Mutating a minibinder against a split barrel protein

How can a small helical protein cover a site that mixes oily methionines and aromatic rings with acidic and basic side chains? Burying nonpolar surface is favorable, but taking water away from a charged group is costly unless it finds a partner. This site lies largely on the strands of the target, a general stress protein FMN-binding split barrel domain-containing protein from an Oceanospirillaceae bacterium.

Target sequence: MNRAGRYGCPETLQDGNVPKVSVMKMIDQIAQQPEKALWQQLSEENRVMLEVDGITDYMQPMLAHPDPSRHTVWFFAKRSNDMFGAIQQPMHARICLMNGHENVWADIHGDIVESEDADAMARHWSVETEAWFDEGRLDPDLMLLAFHPQEAEISAATDNPFTRGYEHMKALFGEQDHPDIGVRKRLDLA

Starting binder, 65 residues with two helices: MSEEDEEKAKKLMKQLQELFDEAFELDETGGNEEERRKKSKELRILFKEYKPVNAKIFDEDEEEE

Modelled complex:
């Protein structure tokens, strides 16, 4: 079993190359089960951009640790960062996700707050996270942030939603098993 | 959607994806904070420009069933 994720054979799961079939499957999943698809995307594409309203004029690259059972996306952050050190109470925040492999875009709004949940800290701590903190989980600069999603938009499209590639395949093979050229869903997650 | 609108949407989407990747590369490699912050500000601006364009891409092609 490979700890580096689902990576087992390079030629079957290529970086930067997503087969058209996998894009069509994600479109179907978003159409059928958009909330489940959103959590799946946060797990598969955990590199997101985070913005906390009213603190800065930039977005911060962050590694997301989704926990749907707790309705939470966890982040490990540095107190010394201007954006996170200023969080004194629950604040409105936004997460932007883009997955170029599956042509997915998502914009997620919710509240963010510092958490003292030791169990969440232990469960989501990883070698990837450890590289950012010289003293590990005892680093005084370490903050655990809990983001609670309230609203989201999630979309996926074929490689070119303005051409007729999917419509051409639909004309040849029927449309009952496939969405048109894309999907966009708005979610109330509160 | 006009052909001009479609080309704008494609260009913005590509630019946003490139900035997203660049911002993460700078963060991962430990680039200086000024450079990282500049890139993240550009990303924020472009994201806000792209969001209404993204909504427009799908509004004409999504229908309630």
């Amino acid at each position: 079993m490979n700890r580096a994720g689902r990576y087992g054979c390079p030629e079957t799961l290529q970086d930067g190359n997503v087969p058209k079939v996998s894009v069509m499957k994600m479109i179907d999943q978003i159409a059928q089960q958009p909330e489940k698809a959103l959590w799946q995307q946060l797990s598969e594409e955990n590199r997101v951009m985070l913005e906390v309203d009213g603190i800065t004029d930039y977005m911060q690259p962050m590694l997301a640790h989704p926990d749907p059972s707790r309705h939470t996306v966890w982040f490990f952050a540095k107190r010394s960062n201007d954006m996170f050190g200023a969080i004194q109470q629950p604040m409105h925040a936004r997460i932007c996700l883009m997955n170029g492999h599956e042509n997915v875009w998502a914009d997620i709004h919710g509240d963010i707050v510092e958490s003292e949940d030791a169990d969440a800290m232990a469960r989501h701590w990883s070698v990837e996270t450890e590289a950012w903190f010289d003293e590990g989980r005892l680093d005084p600069d370490l903050m655990l942030l809990a983001f609670h999603p309230q609203e989201a938009e999630i979309s996926a499209a074929t490689d070119n939603p303005f051409t007729r590639g999917y419509e051409h395949m639909k004309a040849l093979f029927g449309e009952q098993d496939h969405p048109d050229i894309g999907v966009r869903k708005r979610l109330d997650l509160a | 959607m006009s052909e001009e609108d479609e080309e704008k949407a494609k260009k913005l989407m590509k630019q946003l994806q490139e900035l997203f990747d660049e911002a993460f590369e700078l963060d991962e490699t430990g680039g200086n904070e000024e450079e990282r912050r500049k890139k993240s500000k550009e990303l924020r601006i472009l994201f806000k420009e792209y969001k209404p364009v993204n909504a427009k891409i799908f509004d004409e092609d999504e229908e309630e069933e």

All structures and binding effects here are computed predictions, and none comes from an experiment. Each mutant is compared with the parent, the best design so far. Residues belong to the binder unless marked as the target's.

Problem: T29 has no stable contact with the target, while K41 lies against target D57 and Y58, forming a salt bridge with the aspartate. How does T29S+K41R fare?

Solution: It comes out ahead in the prediction and becomes the parent. S29 stays off the target, R41 keeps the lysine's contacts, and Q17 gains a hydrogen bond to the backbone of target G100. Arginine's broad charged group may suit the aspartate better, but neither mutation is tested alone.

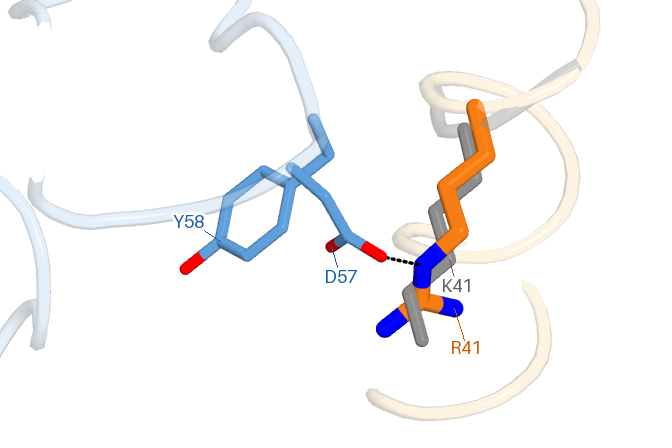
K41R beside target D57 and Y58, with the old side chain gray, the new one orange and target residues blue. These views use one predicted model apiece and draw its polar contacts as dashes; the text counts only contacts that most of the models share.

Problem: I57, in the second helix, grazes target I181, and the terminal E65 has no lasting partner. What follows from I57A+E65D?

Solution: The mutant comes out behind in the prediction and is dropped. Neither new residue holds a contact, N54 loses a hydrogen bond to target S155, and F58 leaves target I181. Trimming the isoleucine may loosen this end of the helix, though E65D could contribute.

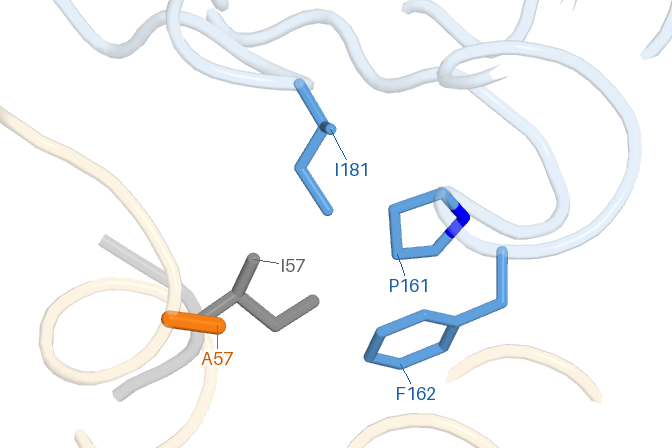
I57A with target P161, F162 and I181.

Problem: A55, also in the second helix, just reaches target R184. What does adding a hydroxyl through A55S do?

Solution: In the prediction it comes out far behind, so alanine stays. S55 only brushes target E153 and R184, while N54 parts from target W105 and F58 from target I181. The hydroxyl may be shielded from water without a good partner, unsettling its neighbors.

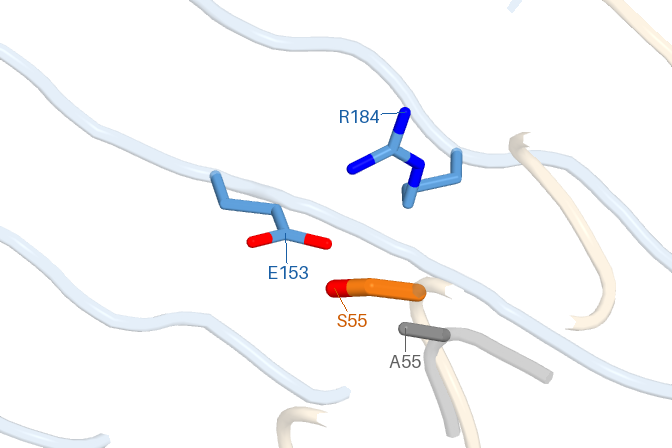
A55S with target E153 and R184.

Problem: A23, in the first helix, makes only glancing contact with target M49 and P61. How does A23V compare?

Solution: Valine comes out ahead in the prediction and is carried forward. It now rests against both target residues, probably because its extra methyl groups fill a nonpolar gap. Elsewhere, F47 trades target W105 and D107 for target M98.

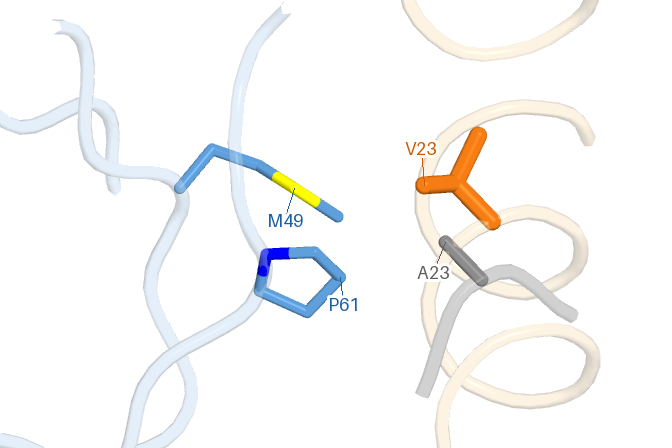
A23V with target M49 and P61.

Problem: F24 covers target R47, M49, P61, M62 and L63, and F58 lies along target S155, G182, V183 and R184. What happens with F24Y+F58N?

Solution: The pair comes out far behind in the prediction, and the parent stands. Y24 hydrogen-bonds to the backbone of target M62 but loses target M49 and L63, while N58 retains only target R184. Lost packing plausibly outweighs the new bond, although the two mutations' effects cannot be separated.

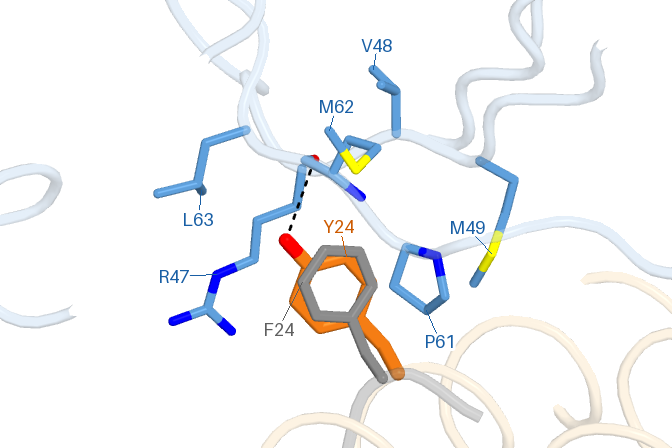
F24Y with target R47, V48, M49, P61, M62 and L63.

Problem: L16, in the first helix, leans on target M98. What is the effect of the polar replacement L16N?

Solution: It comes out about level in the prediction and is not kept. N16 still meets the methionine, and contacts appear elsewhere, including L43 with target M59. This position seems not to depend on leucine's oily character.

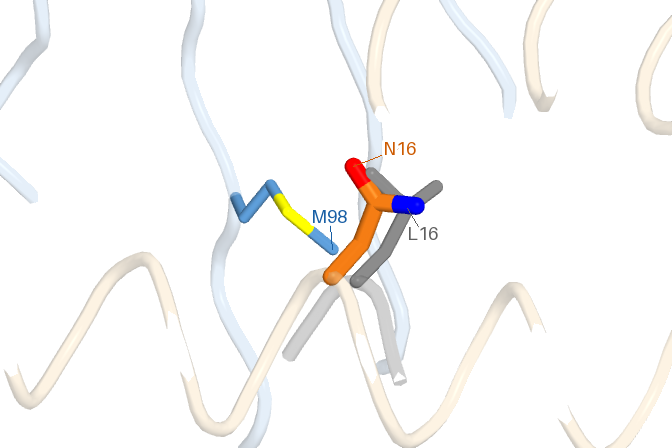
L16N with target M98.

Problem: F24 sits on the patch around target M49 and P61, and F58 on target S155 and G182 through R184. Where does F24Q+F58Y land?

Solution: This mutant comes out far behind in the prediction and is discarded. Q24 hydrogen-bonds to the backbone of target R47 and touches target M49, but gives up target P61, M62 and L63. Y58 keeps only target G182. A flexible amide is probably a poor substitute for a broad ring, though this pair alone cannot establish that.

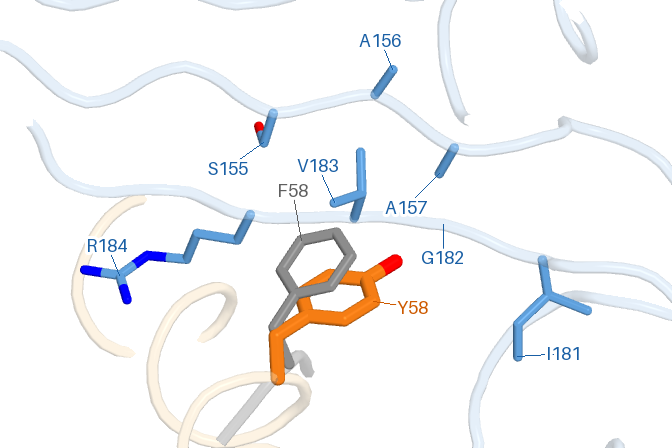
F58Y, from the double mutant, with target S155 through A157 and I181 through R184.

Problem: What does F58Y do by itself, altering only the ring that meets target S155, G182, V183 and R184?

Solution: Mutant and parent come out about even in the prediction, so F58 remains. Tyrosine still lies along target G182, V183 and R184. Its tolerance here suggests that the previous large loss stems from F24Q, alone or in combination with F58Y.

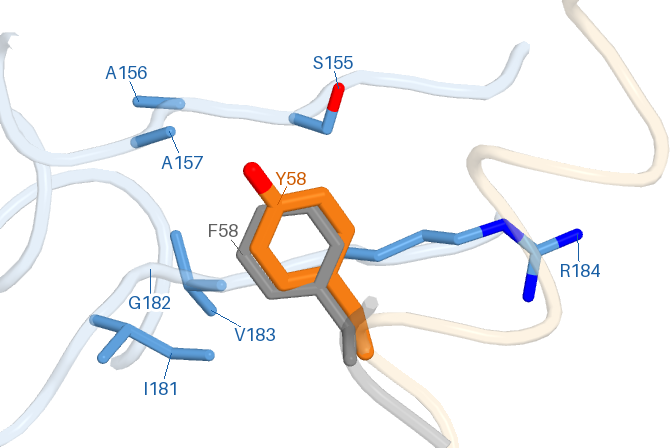
F58Y alone, with target S155 through A157 and I181 through R184.

Problem: In the second helix, L43 touches target M49 and Y50 touches target W105. How does L43F+Y50F turn out?

Solution: It comes out ahead in the prediction, and both mutations enter the parent. F43 spans target M49, M59, C96 and M98, while F50 stays on the tryptophan. Some contacts go, including F24 with target M62 and L63. Aromatic rings pair well with polarizable, sulfur-containing side chains, which makes F43 a plausible cause, but its share is not isolated from that of Y50F.

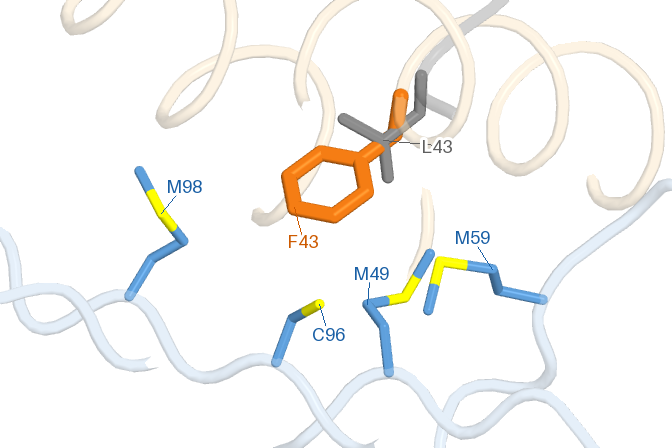
L43F with target M49, M59, C96 and M98.

Problem: The binder's M1 has no settled contact, while R44 forms a salt bridge with target E51 and lies against target M59. What comes of M1S+R44K?

Solution: The two designs come out roughly level in the prediction, leaving the parent in place. S1 remains free, and K44 preserves both the bridge and the packing. Either long, positive side chain apparently serves.

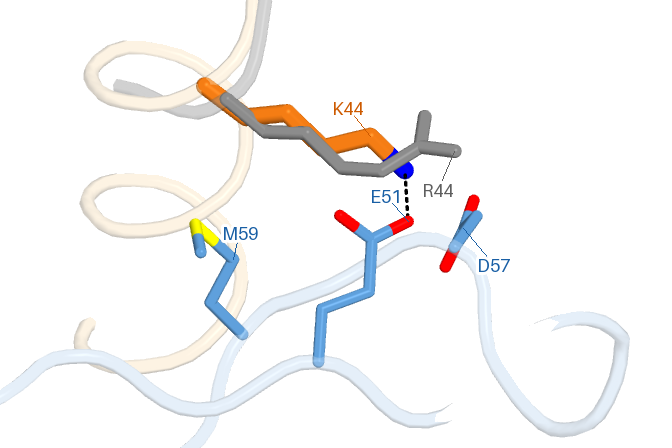
R44K with target E51, D57 and M59.

Problem: In the current parent, F58 contacts target G182 and R184. How does F58H perform?

Solution: Histidine comes out about even in the prediction and is not adopted. It meets target G182, V183 and R184. Together with the tyrosine result, this suggests that the spot accepts flat rings of differing polarity.

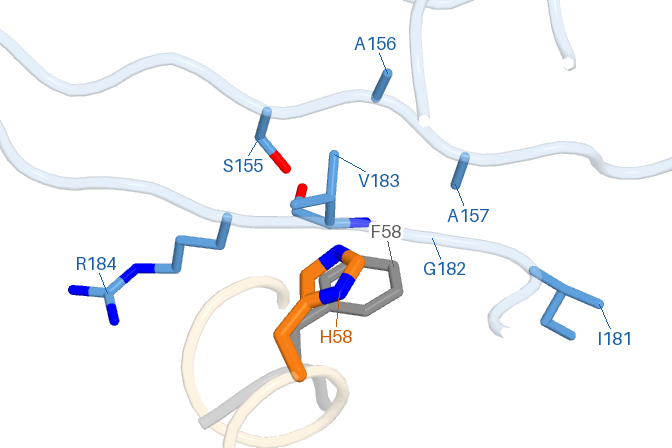
F58H with target S155 through A157 and I181 through R184.

Problem: F43 sits among target M49, M59, C96 and M98. What is the result of F43Q?

Solution: Glutamine comes out behind in the prediction, so phenylalanine is retained. Q43 reaches target M49 and M59 but not target C96 or M98, and D21 loses its salt bridge to target R47. New hydrogen bonds from D27 and R36 evidently do not compensate. The sulfur-rich patch seems to prefer a large nonpolar partner.

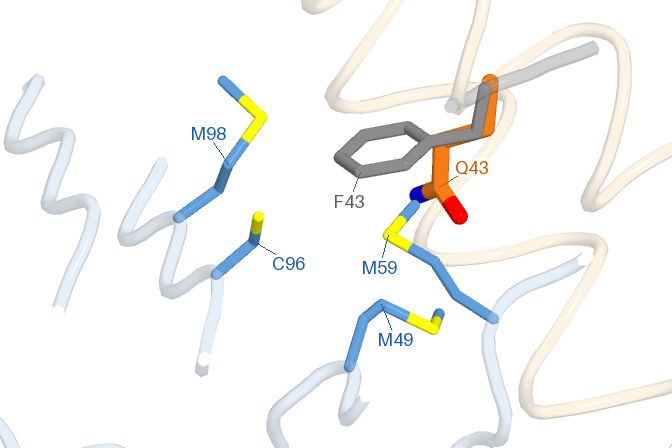
F43Q with target M49, M59, C96 and M98.

Problem: R44 contacts target E51 and M59, and I57 now has no persistent target contact. How does R44K+I57M compare with the parent?

Solution: In the prediction it comes out about level, and neither mutation is kept. K44 holds the same partners and adds a hydrogen bond to the backbone of target D57, while the binder's M57 finds no partner. Keeping the charge pair probably matters more than adding that bond.

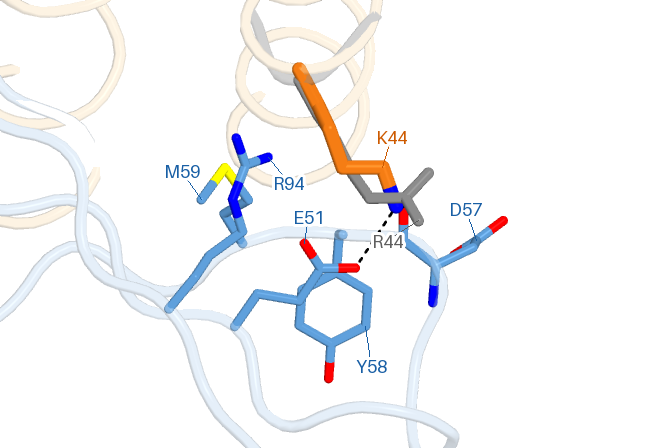
R44K with target E51, D57, Y58, M59 and R94.

Problem: Neither V53 in the second helix nor E63 in the tail consistently touches the target. What does V53A+E63R bring?

Solution: The mutant comes out behind in the prediction and is set aside. Both new residues also lack stable contacts, yet Q17 loses its packing with target M98, and F20 with target L97. Contacts at the mutated positions do not explain the result.

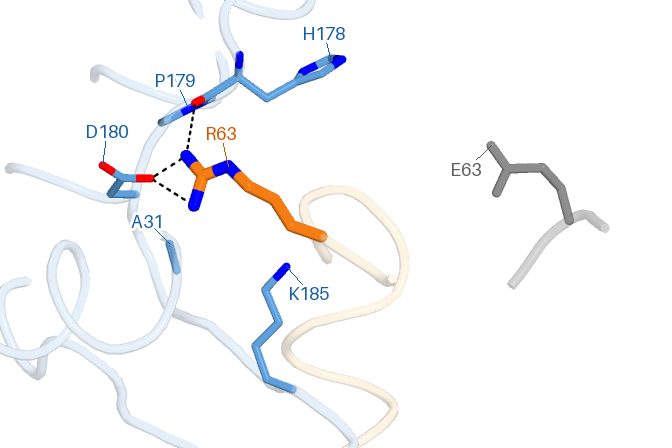
E63R, with the old binder laid onto the new pose, and target A31, H178, P179, D180 and K185.

Problem: R44 meets target E51 and M59, whereas E65 has no regular partner. Where does R44K+E65D finish?

Solution: It comes out about even in the prediction, and the parent is unchanged. K44 keeps the salt bridge and again bonds to the backbone of target D57, while D65 stays unengaged. Both mutations conserve charge, which may be why so little changes.

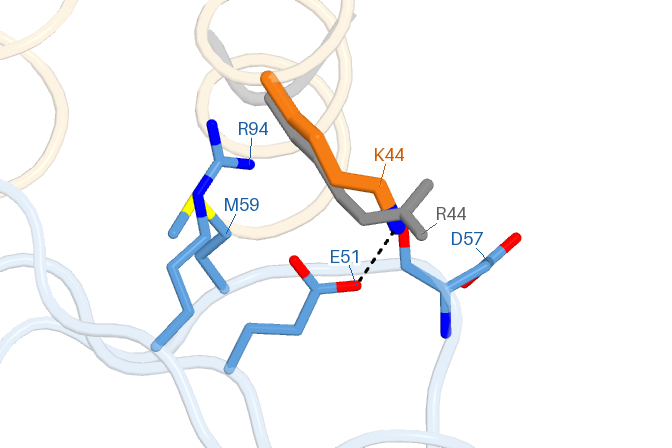
R44K with target E51, D57, M59 and R94.

The best design overall carries A23V+T29S+K41R+L43F+Y50F. It comes out far ahead of the start in the prediction, with a confidently modelled interface.

Final sequence: MSEEDEEKAKKLMKQLQELFDEVFELDESGGNEEERRKKSREFRILFKEFKPVNAKIFDEDEEEE

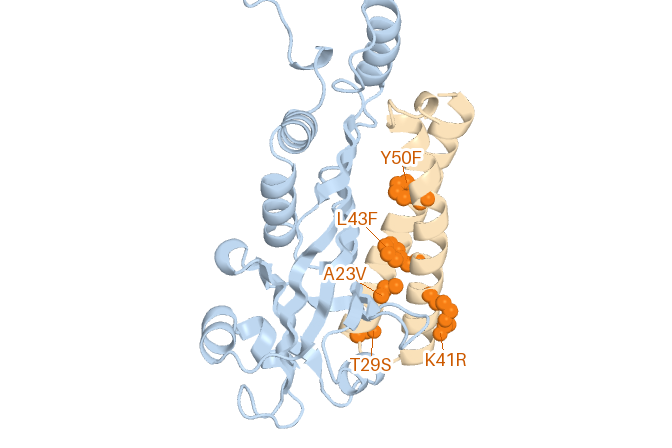
The whole final complex, with the target pale blue, the binder pale orange and side chains that differ from the start as orange spheres.

The predictions favor a nonpolar center: valine at 23 against target M49 and P61, F20 and F24 alongside it, and phenylalanine at 43 among the target's methionines and cysteine. F47 and F50 cover target W105. Around this center, charges pair up: R41 with target D57, arginine or lysine at 44 with target E51, and the untested D21, K51 and D59 with oppositely charged target residues. Position 58 accepts phenylalanine, tyrosine or histidine, and position 16 tolerates asparagine.

The predictions disfavor glutamine at 43, serine in place of A55 and, judging from double mutants, polar replacements of F24. They also counsel caution in shrinking V53 or I57, though each is trimmed only alongside another mutation. On this target they favor keeping broad nonpolar packing over exchanging it for a new hydrogen bond.